# Nanobody design against retinaldehyde-binding protein 1

The target is retinaldehyde-binding protein 1 from *Orchesella cincta*.

Target sequence: MQERDGIAEIRSLLNAFPTEPIDVIGQLKKYGVVGMLKARDKLGRRILFLNAEKWDPDEISSEQMTIMGLYLLERGLRDDDMMTNGIVFIHSCSGMGLKHAKLYTLHKTLRIINICWYSYPLKVKGIYYVNVPIYLVYLYKLVKPFLTSKFKERLKLSTKDNTFETLHENLSPDLLPKCVGGILEDEEAFDWEFLETKL

Starting nanobody, numbered sequentially along the chain: QVKLEESGGGLVQAGRSLRLSCAASEHTSRFLVVGWFRQAPGKERESVAVIFGEGGSISYADSVKGRFTISRDNAKKTLYLQMNSLKPEDTAVYYCAALSYSEGSEISWGQGTQVTVSS

Computed backbone of the complex, before any changes:
């Protein structure tokens, strides 16, 4: 694996956390905004889930969100299952408003794509955005020229409120949290033990 | 703001090669993304080849894969596009574009260089 600028930046950001990983784990559990699901997609892939409804930008800065997400990806590098099968990403946009919109800039979006798609050795096999507000559709149009054909094929944007048909073709509602049309409470849906598994 | 200037365009016969250069006001390692775009008459601008980051991943448009190669020389602050096996449908104005790592930066575009491929 050849290290990239995105990986070096990730490592620098993670080193800015306190030396004890408990602080990051505590933050992830406290906010419940981003985490790994217990469920897997039809092909056995782990699912990284972001629930923007639980994201209050006044409590959780864009930098904190980035650090929490990067922590999960770093653990995935040491997880043989995730390295073998790849991952799926789900972004529930319910509840996003103007405060969130200001955080989804072209620069920040391309930086995350560089890290997650181009730099990390984890393969992203599906990318689902649901309840997508119109301003993210416009952002996608700006980002689109920089994306590979494969990225565009794996990206599914659902813009109509509470329309989860595309997502549910690949992940059963029985295995998903309620915010994306599933039946599970967050306690049942999220795999917080993933954060505590030794290397 | 980064300044970008393209050069190397011209008239070329189909099947031949051409190399474009993009001089930047900063080292290309300072860019989060940098690349070549083109716009043919009556069409929207499209990406041709893009590099993410310093050691970065390269993305090519399907129509140019295997024929075009993007590269850069950080010491010379220059981005290159080697265009082999040119076709008339490659005729376009070619633009260099970059987005720096600086938070809040916007995409910088060059003025463009014309490439015309004759039958």
């Amino acid at each position: 694996m050849q290290e990239r600028d995105g990986i070096a930046e990730i490592r620098s950001l993670l080193n800015a956390f306190p030396t004890e990983p408990i602080d990051v784990i505590g933050q992830l559990k406290k906010y419940g905004v981003v985490g790994m699901l217990k469920a897997r997609d039809k092909l056995g892939r782990r699912i990284l889930f972001l629930n923007a409804e639980k994201w209050d930008p006044d409590e959780i800065s864009s930098e904190q969100m980035t650090i929490m997400g990067l922590y999960l990806l770093e653990r995935g590098l040491r997880d043989d299952d995730m390295m073998t099968n790849g991952i799926v990403f789900i972004h529930s946009c319910s509840g996003m408003g103007l405060k969130h919109a200001k955080l989804y800039t072209l620069h920040k979006t391309l930086r995350i794509i560089n890290i997650c798609w181009y730099s990390y050795p984890l393969k992203v096999k599906g990318i689902y955005y649901v309840n997508v507000p119109i301003y993210l559709v416009y952002l996608y149009k700006l980002v689109k020229p920089f994306l590979t054909s494969k990225f565009k094929e794996r990206l599914k944007l659902s813009t109509k409120d509470n329309t989860f048909e595309t997502l549910h073709e690949n992940l059963s509602p029985d295995l998903l949290p309620k915010c994306v049309g599933g039946i599970l409470e967050d306690e049942e849906a999220f795999d917080w033990e993933f954060l505590e598994t030794k290397l | 703001q980064v300044k970008l200037e393209e050069s190397g365009g011209g008239l070329v016969q189909a099947g031949r090669s051409l190399r474009l250069s993009c001089a930047a006001s900063e080292h290309t390692s300072r860019f989060l993304v940098v690349g070549w775009f083109r716009q043919a008459p009556g069409k929207e601008r499209e990406s041709v080849a893009v590099i993410f980051g310093e050691g970065g991943s390269i993305s090519y448009a399907d129509s140019v894969k295997g024929r075009f190669t993007i590269s850069r020389d950080n010491a010379k602050k220059t981005l290159y596009l080697q265009m082999n096996s040119l076709k008339p449908e490659d005729t376009a104005v070619y633009y260099c574009a970059a987005l720096s790592y600086s938070e809040g930066s916007e995409i910088s575009w060059g003025q463009g260089t014309q490439v015309t491929v004759s039958s």

All structures and binding effects here are computed, and only experiments could confirm them.

## CDR2 and the edges of the site

The first variant makes the change G56R in the binder's CDR2, where Gly56 has no steady contact with the target. The predicted effect is neutral for binding, so the starting design remains the template. Arg56 only grazes target Tyr118 and Ser119, and binder Asp62 loses its hydrogen bond to target Ser149. The long side chain seems to find little to hold.

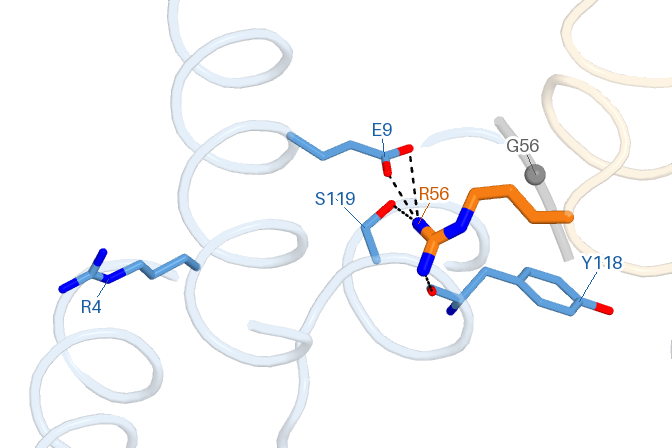
G56R near target Arg4, Glu9, Tyr118 and Ser119, with the old side chain gray, the new one orange and target residues blue. These views use one predicted model apiece and draw its polar contacts as dashes; the discussion ignores those that don't recur across predictions.

G55E and S59D come together in CDR2, where Gly55 brushes target Asp5 and Ser59 lightly touches target Tyr118 and Thr148. The predicted outcome is a loss of affinity, and both are dropped. The variant has no reliable pose. An acid near target Asp5 could be repelled, but the two changes cannot be separated.

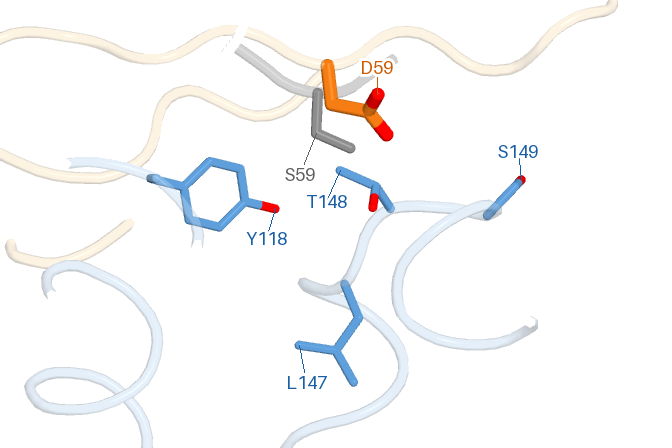
S59D with target Tyr118, Leu147, Thr148 and Ser149.

E54P replaces a CDR2 glutamate with no steady contact, while I107F replaces a CDR3 isoleucine resting on target Leu106 and Phe146. The pair is predicted to impair binding and is not kept. Pro54 grazes target Glu9, Phe107 keeps both hydrophobic partners, and the bond from binder Asp62 to target Ser149 is lost. Proline may constrain the loop, or the ring may fit less well.

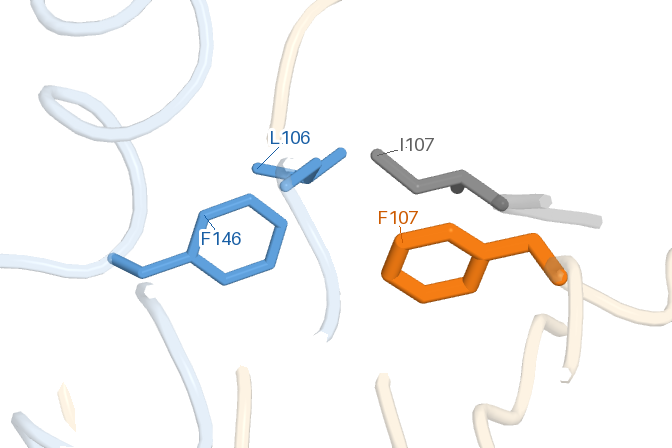
I107F against target Leu106 and Phe146.

## CDR3 and CDR1 around target His107

Y101R alters a CDR3 tyrosine that makes a backbone hydrogen bond to target His107. With Y101R, the modelled binder appears to hold the target more tightly, and this variant becomes the template. Arg101 lacks that bond and sits near the like charge of target Arg111, while binder Glu103 now lies against target His107. The arginine's own contacts do not explain the gain, which may come from the loop settling differently.

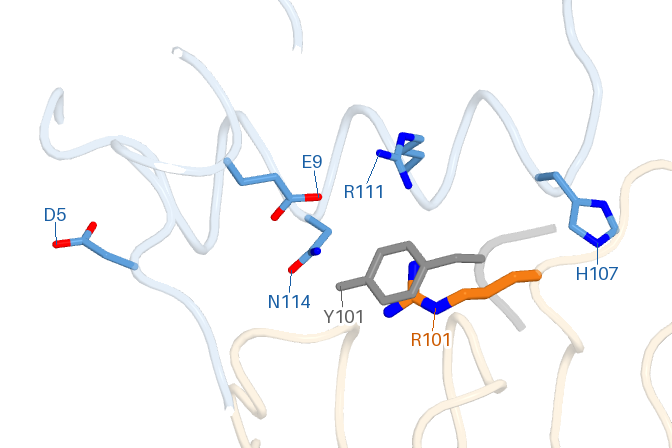
Y101R with target Asp5, Glu9, His107, Arg111 and Asn114.

F52L shrinks the CDR2 ring that contacts target Asn114, Tyr118 and Phe146, and E103Y replaces the CDR3 glutamate on target His107. The predicted effect is strongly unfavorable for binding, and the template stands. No dependable pose emerges. Leucine may cover too little surface, or tyrosine may crowd the histidine.

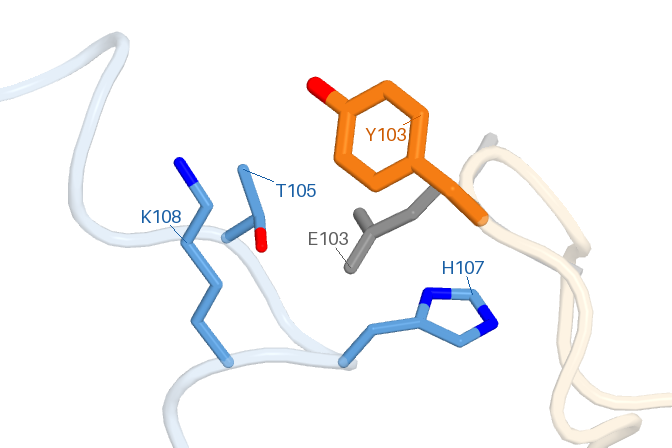
E103Y, laid onto the earlier design's pose, with target Thr105, His107 and Lys108.

L99E puts an acid in place of the CDR3 leucine that sits against target Leu106 and His107. The predicted outcome is a large loss of affinity, so Leu99 stays. The variant cannot be placed confidently on the target. A carboxylate here would probably have to shed water beside a greasy surface, while giving up the leucine's packing.

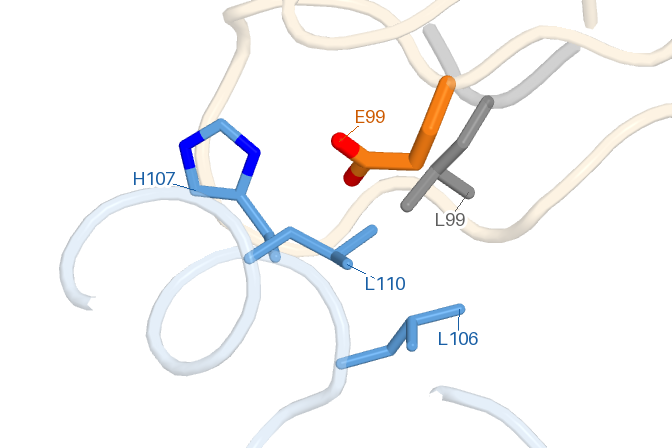
L99E beside target Leu106, His107 and Leu110.

The next variant combines L32F and S102T. In CDR1, Leu32 lies against target His107, Leu110 and Arg111, and in CDR3, Ser102 makes a backbone hydrogen bond to target His107. The pair is predicted to improve binding, and both enter the template. Phe32 and Thr102 keep the same partners, binder Ser47 gains a backbone-to-backbone bond with target Pro145, and binder Arg101 no longer sits close to target Arg111. A broader ring or a steadier loop could help, but neither change can be credited alone.

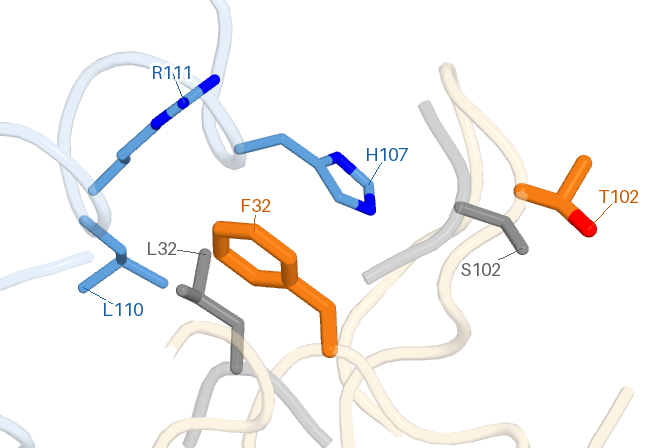
L32F and S102T with target His107, Leu110 and Arg111.

F32L takes that ring off target His107, Leu110 and Arg111. It comes with E54D, which shortens a CDR2 glutamate that now forms a salt bridge with target Arg111, close to the like charge of target Glu9. With both, the modelled binder appears to bind about as tightly, and the template is unchanged. The pose shifts: Leu32 misses target Leu110, and Asp54 has no steady contact. Binder Ser57 picks up target Tyr118, while binder Ser47 loses its backbone-to-backbone bond. Neither the ring nor the salt bridge seems indispensable, though the shift may compensate for them.

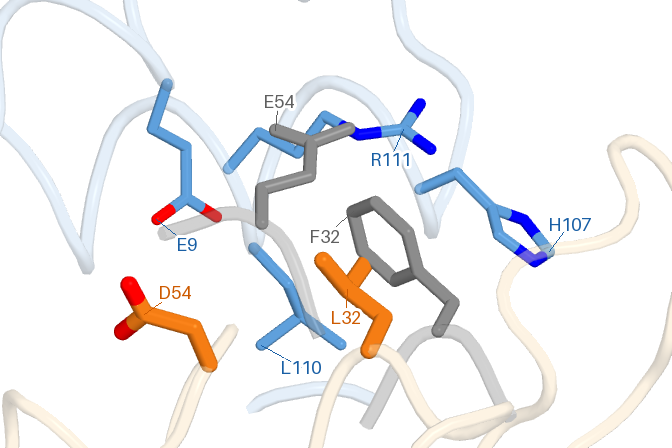
F32L and E54D with target Glu9, His107, Leu110 and Arg111.

## CDR2 beside target Asn114 and Tyr118

F52D and S59H change two CDR2 residues: Phe52 covers target Leu110, Asn114 and Tyr118, and Ser59 touches that same tyrosine. The predicted effect is strongly unfavorable for binding, and neither is kept. Both new residues hydrogen-bond to target Asn114, and His59 rests on Tyr118. However, Asp52 gives up the leucine and tyrosine contacts and sits near acidic target Glu9. The new bonds probably cannot repay the lost hydrophobic cover and the repulsion.

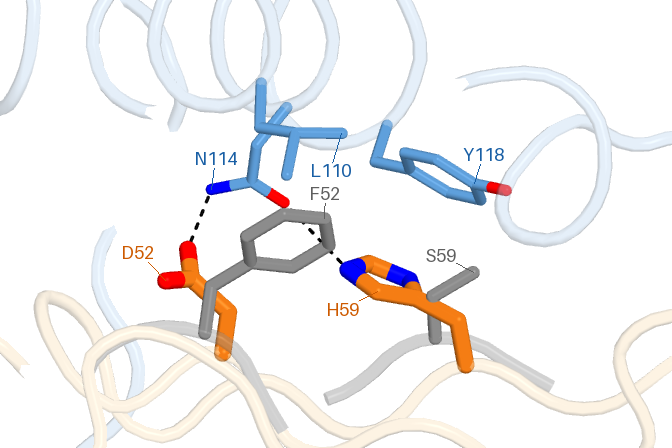
F52D and S59H with target Leu110, Asn114 and Tyr118.

E54R reverses the charge that pairs with target Arg111, and L99F enlarges the leucine on target Leu106 and His107. The predicted outcome is a large loss of affinity, leaving the template as it is. The pose is too uncertain to read. Arg54 might be repelled by target Arg111, and Phe99 might be too bulky.

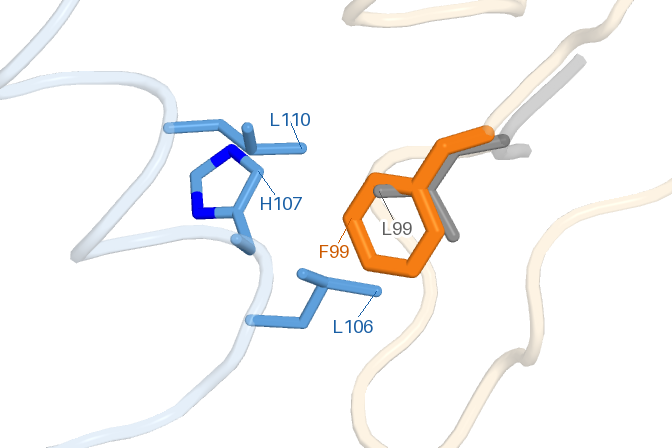
L99F with target Leu106, His107 and Leu110.

E54W replaces the binder's salt-bridge partner for target Arg111, while S59K lengthens the serine on target Tyr118. Together they are expected to impair binding severely, and both are discarded. Trp54 lies against target Arg111 and Asn114, Lys59 stays on the tyrosine, and binder Phe52 loses target Leu110. Since the salt bridge disappears with little consequence in the E54D variant, crowding of Phe52 by the tryptophan is a plausible cause, though lysine may contribute.

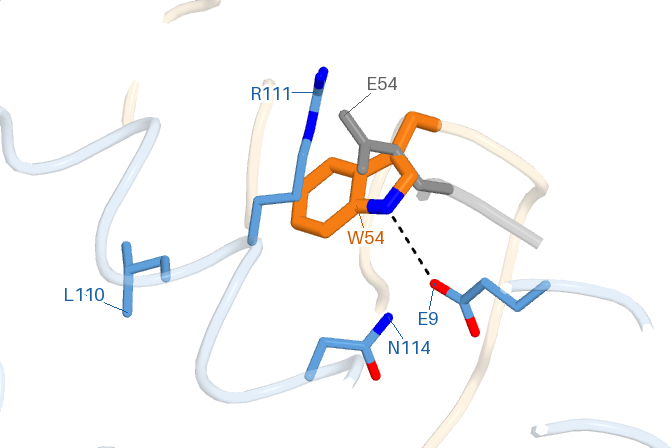
E54W with target Glu9, Leu110, Arg111 and Asn114.

F52N swaps the ring on target Leu110, Asn114 and Tyr118 for an amide, and G56V adds a side chain where glycine skims target Asp5. With these changes, the modelled binder appears to bind far less tightly, so the template holds. Asn52 contacts and hydrogen-bonds to target Asn114 alone, and Val56 still only skims Asp5. Every replacement of Phe52 accompanies a large predicted loss, which suggests the ring matters, although each comes with a second change.

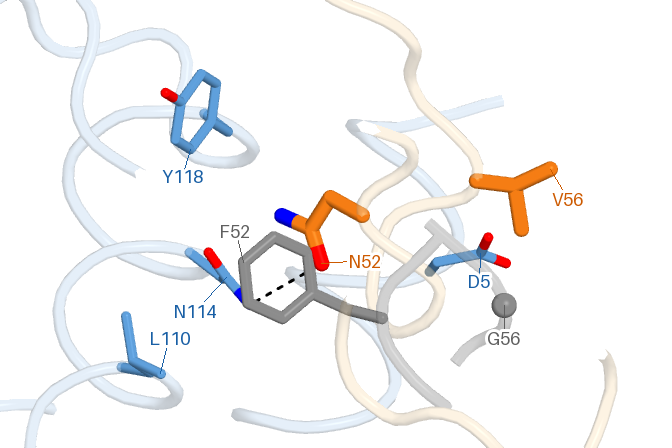
F52N and G56V with target Asp5, Leu110, Asn114 and Tyr118.

## CDR3 against target Leu106 and Phe146

I107P changes only the binder isoleucine nestled against target Leu106 and Phe146. The predicted effect is unfavorable for binding, and Ile107 is retained. Pro107 keeps both partners, and the framework even gains a hydrogen bond from binder Glu46 to target Ser149 and a salt bridge from binder Asp62 to target Lys150. These contacts do not account for the loss. Proline may distort the backbone or fill the space less well.

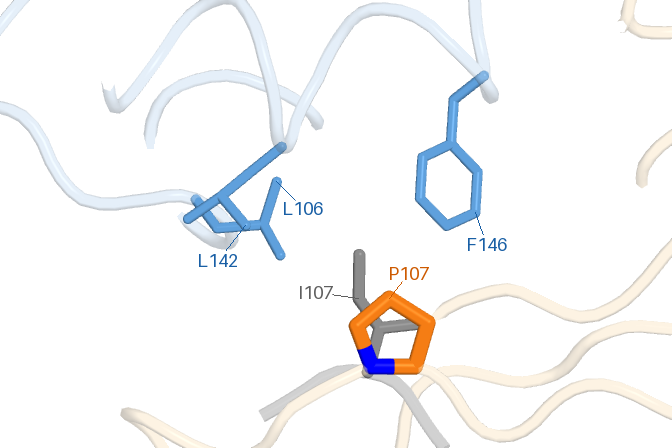
I107P with target Leu106, Leu142 and Phe146.

L99I and I107Y alter both CDR3 residues that touch target Leu106, the former also touching target His107 and the latter target Phe146. The predicted outcome is a large loss of affinity, and the pair is set aside. No trustworthy pose is found. Together with the other variants at these positions, this suggests that the patch selects for shape as well as hydrophobicity.

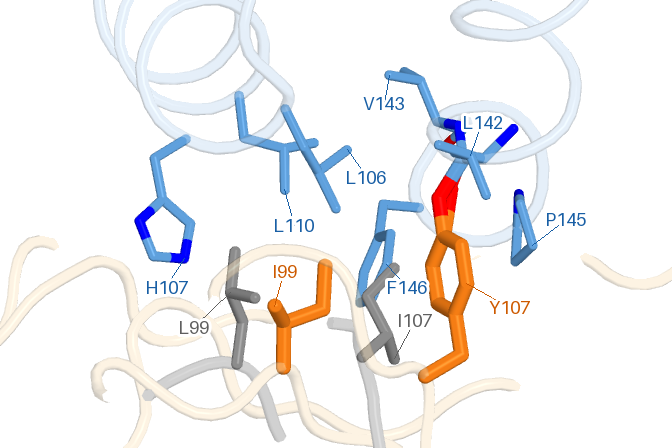
L99I and I107Y with target Leu106, His107, Leu110 and Phe146.

## Binder position 59 and the CDR loops

S59R extends the CDR2 serine on target Tyr118, and E106D shortens a CDR3 glutamate with no steady contact. The pair is predicted to improve binding and becomes the template. Arg59 lies along the tyrosine and hydrogen-bonds to target Asn114 and Ser119, while binder Phe52 loses its tyrosine contact. Asp106 still has no steady partner. Arginine is the likelier contributor, since its long chain and flat, hydrogen-donating tip suit an aromatic ring with polar neighbors.

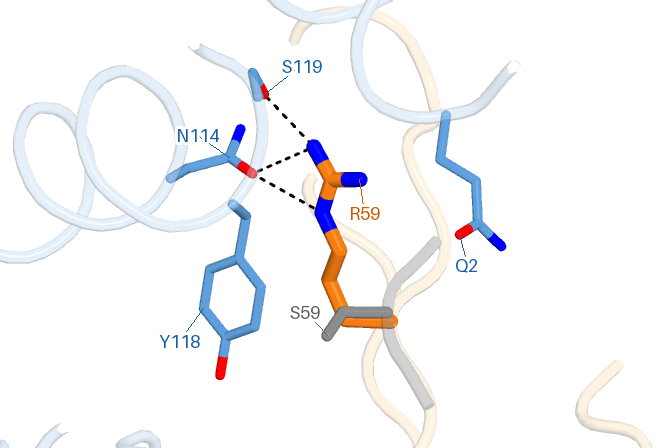
S59R with target Gln2, Asn114, Tyr118 and Ser119.

F32L and R59S restore two starting residues, removing the ring on target His107 and Arg111 and the arginine that spans target Asn114, Tyr118 and Ser119. With both, the modelled binder appears to bind less tightly, so the template is kept. Leu32 holds the same partners, but Ser59 touches only the tyrosine. Binder Phe52 regains that tyrosine and binder Ser105 bonds to target His107, while the Ser47 backbone-to-backbone bond, the Val50 contact with target Phe146 and the Glu54 salt bridge all disappear from the binder. Asp106 is still present, so the result supports a role for Arg59 without isolating it.

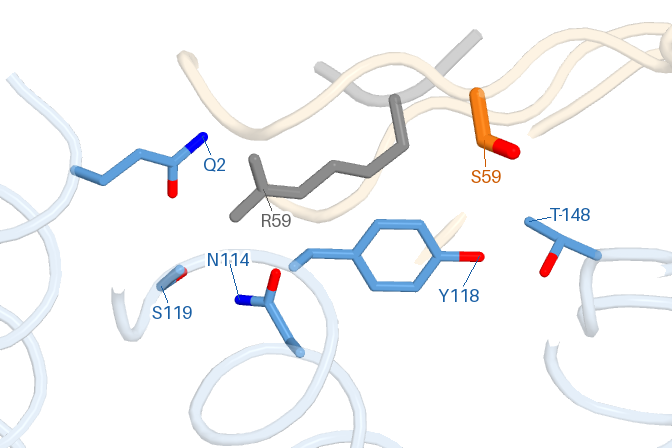
R59S with target Gln2, Asn114, Tyr118, Ser119 and Thr148.

R101F replaces the CDR3 arginine, which now only brushes target His107. The predicted effect is neutral for binding, and Arg101 stays. Phe101 makes equally slight contact, and binder Thr102 loses its backbone bond to the histidine. A positive charge therefore seems unnecessary here in this template.

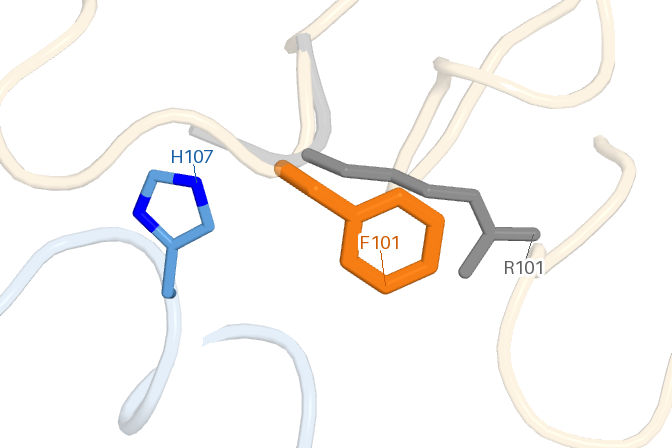
R101F beside target His107.

S100T adds a methyl group to a CDR3 serine with a backbone hydrogen bond to target His107. The predicted outcome is no appreciable change in affinity, and Ser100 stays. Thr100 keeps the bond, as might be expected when it does not depend on the side chain.

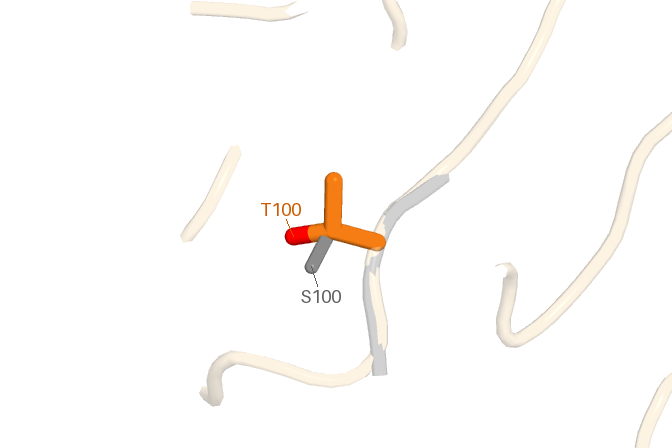
S100T, with no target residue close enough to be drawn.

## What the target wants from a binder

The best design carries L32F, S59R, Y101R, S102T and E106D. It is predicted to bind far better than the starting design, with moderate confidence in the modelled interface.

Its sequence: QVKLEESGGGLVQAGRSLRLSCAASEHTSRFFVVGWFRQAPGKERESVAVIFGEGGSIRYADSVKGRFTISRDNAKKTLYLQMNSLKPEDTAVYYCAALSRTEGSDISWGQGTQVTVSS

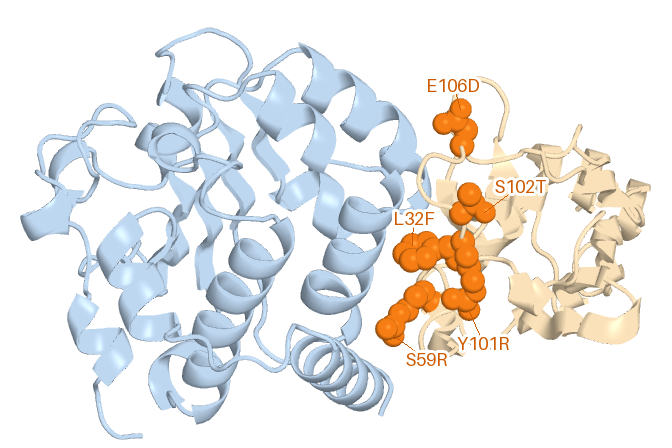
The whole final complex, with the target pale blue, the binder pale orange and side chains that differ from the start as orange spheres.

The predictions favor closely fitted hydrophobic side chains: binder Leu99 and Ile107 around target Leu106, and binder Phe52 on target Leu110 and Asn114. Binder Val33, Phe37, Val50 and Trp109 cover target Pro145 and Phe146, though no variant tests them.

Around this core, they favor binder Arg59 reaching target Asn114, Tyr118 and Ser119, and a CDR3 shape that lets binder positions 100 and 102 make backbone bonds to target His107. Binder Phe32 suits target His107 and Arg111, although leucine can serve. Binder position 54 accommodates an acid, and positions 56, 100 and 101 tolerate some variation.

The clearest things to avoid are an acid at binder position 99 and proline at 107. Paired changes also argue against smaller or polar residues at 52, large ones at 54, and aromatic rings at 99 or 107. Extra hydrogen bonds do not appear to make up for a poorer hydrophobic fit.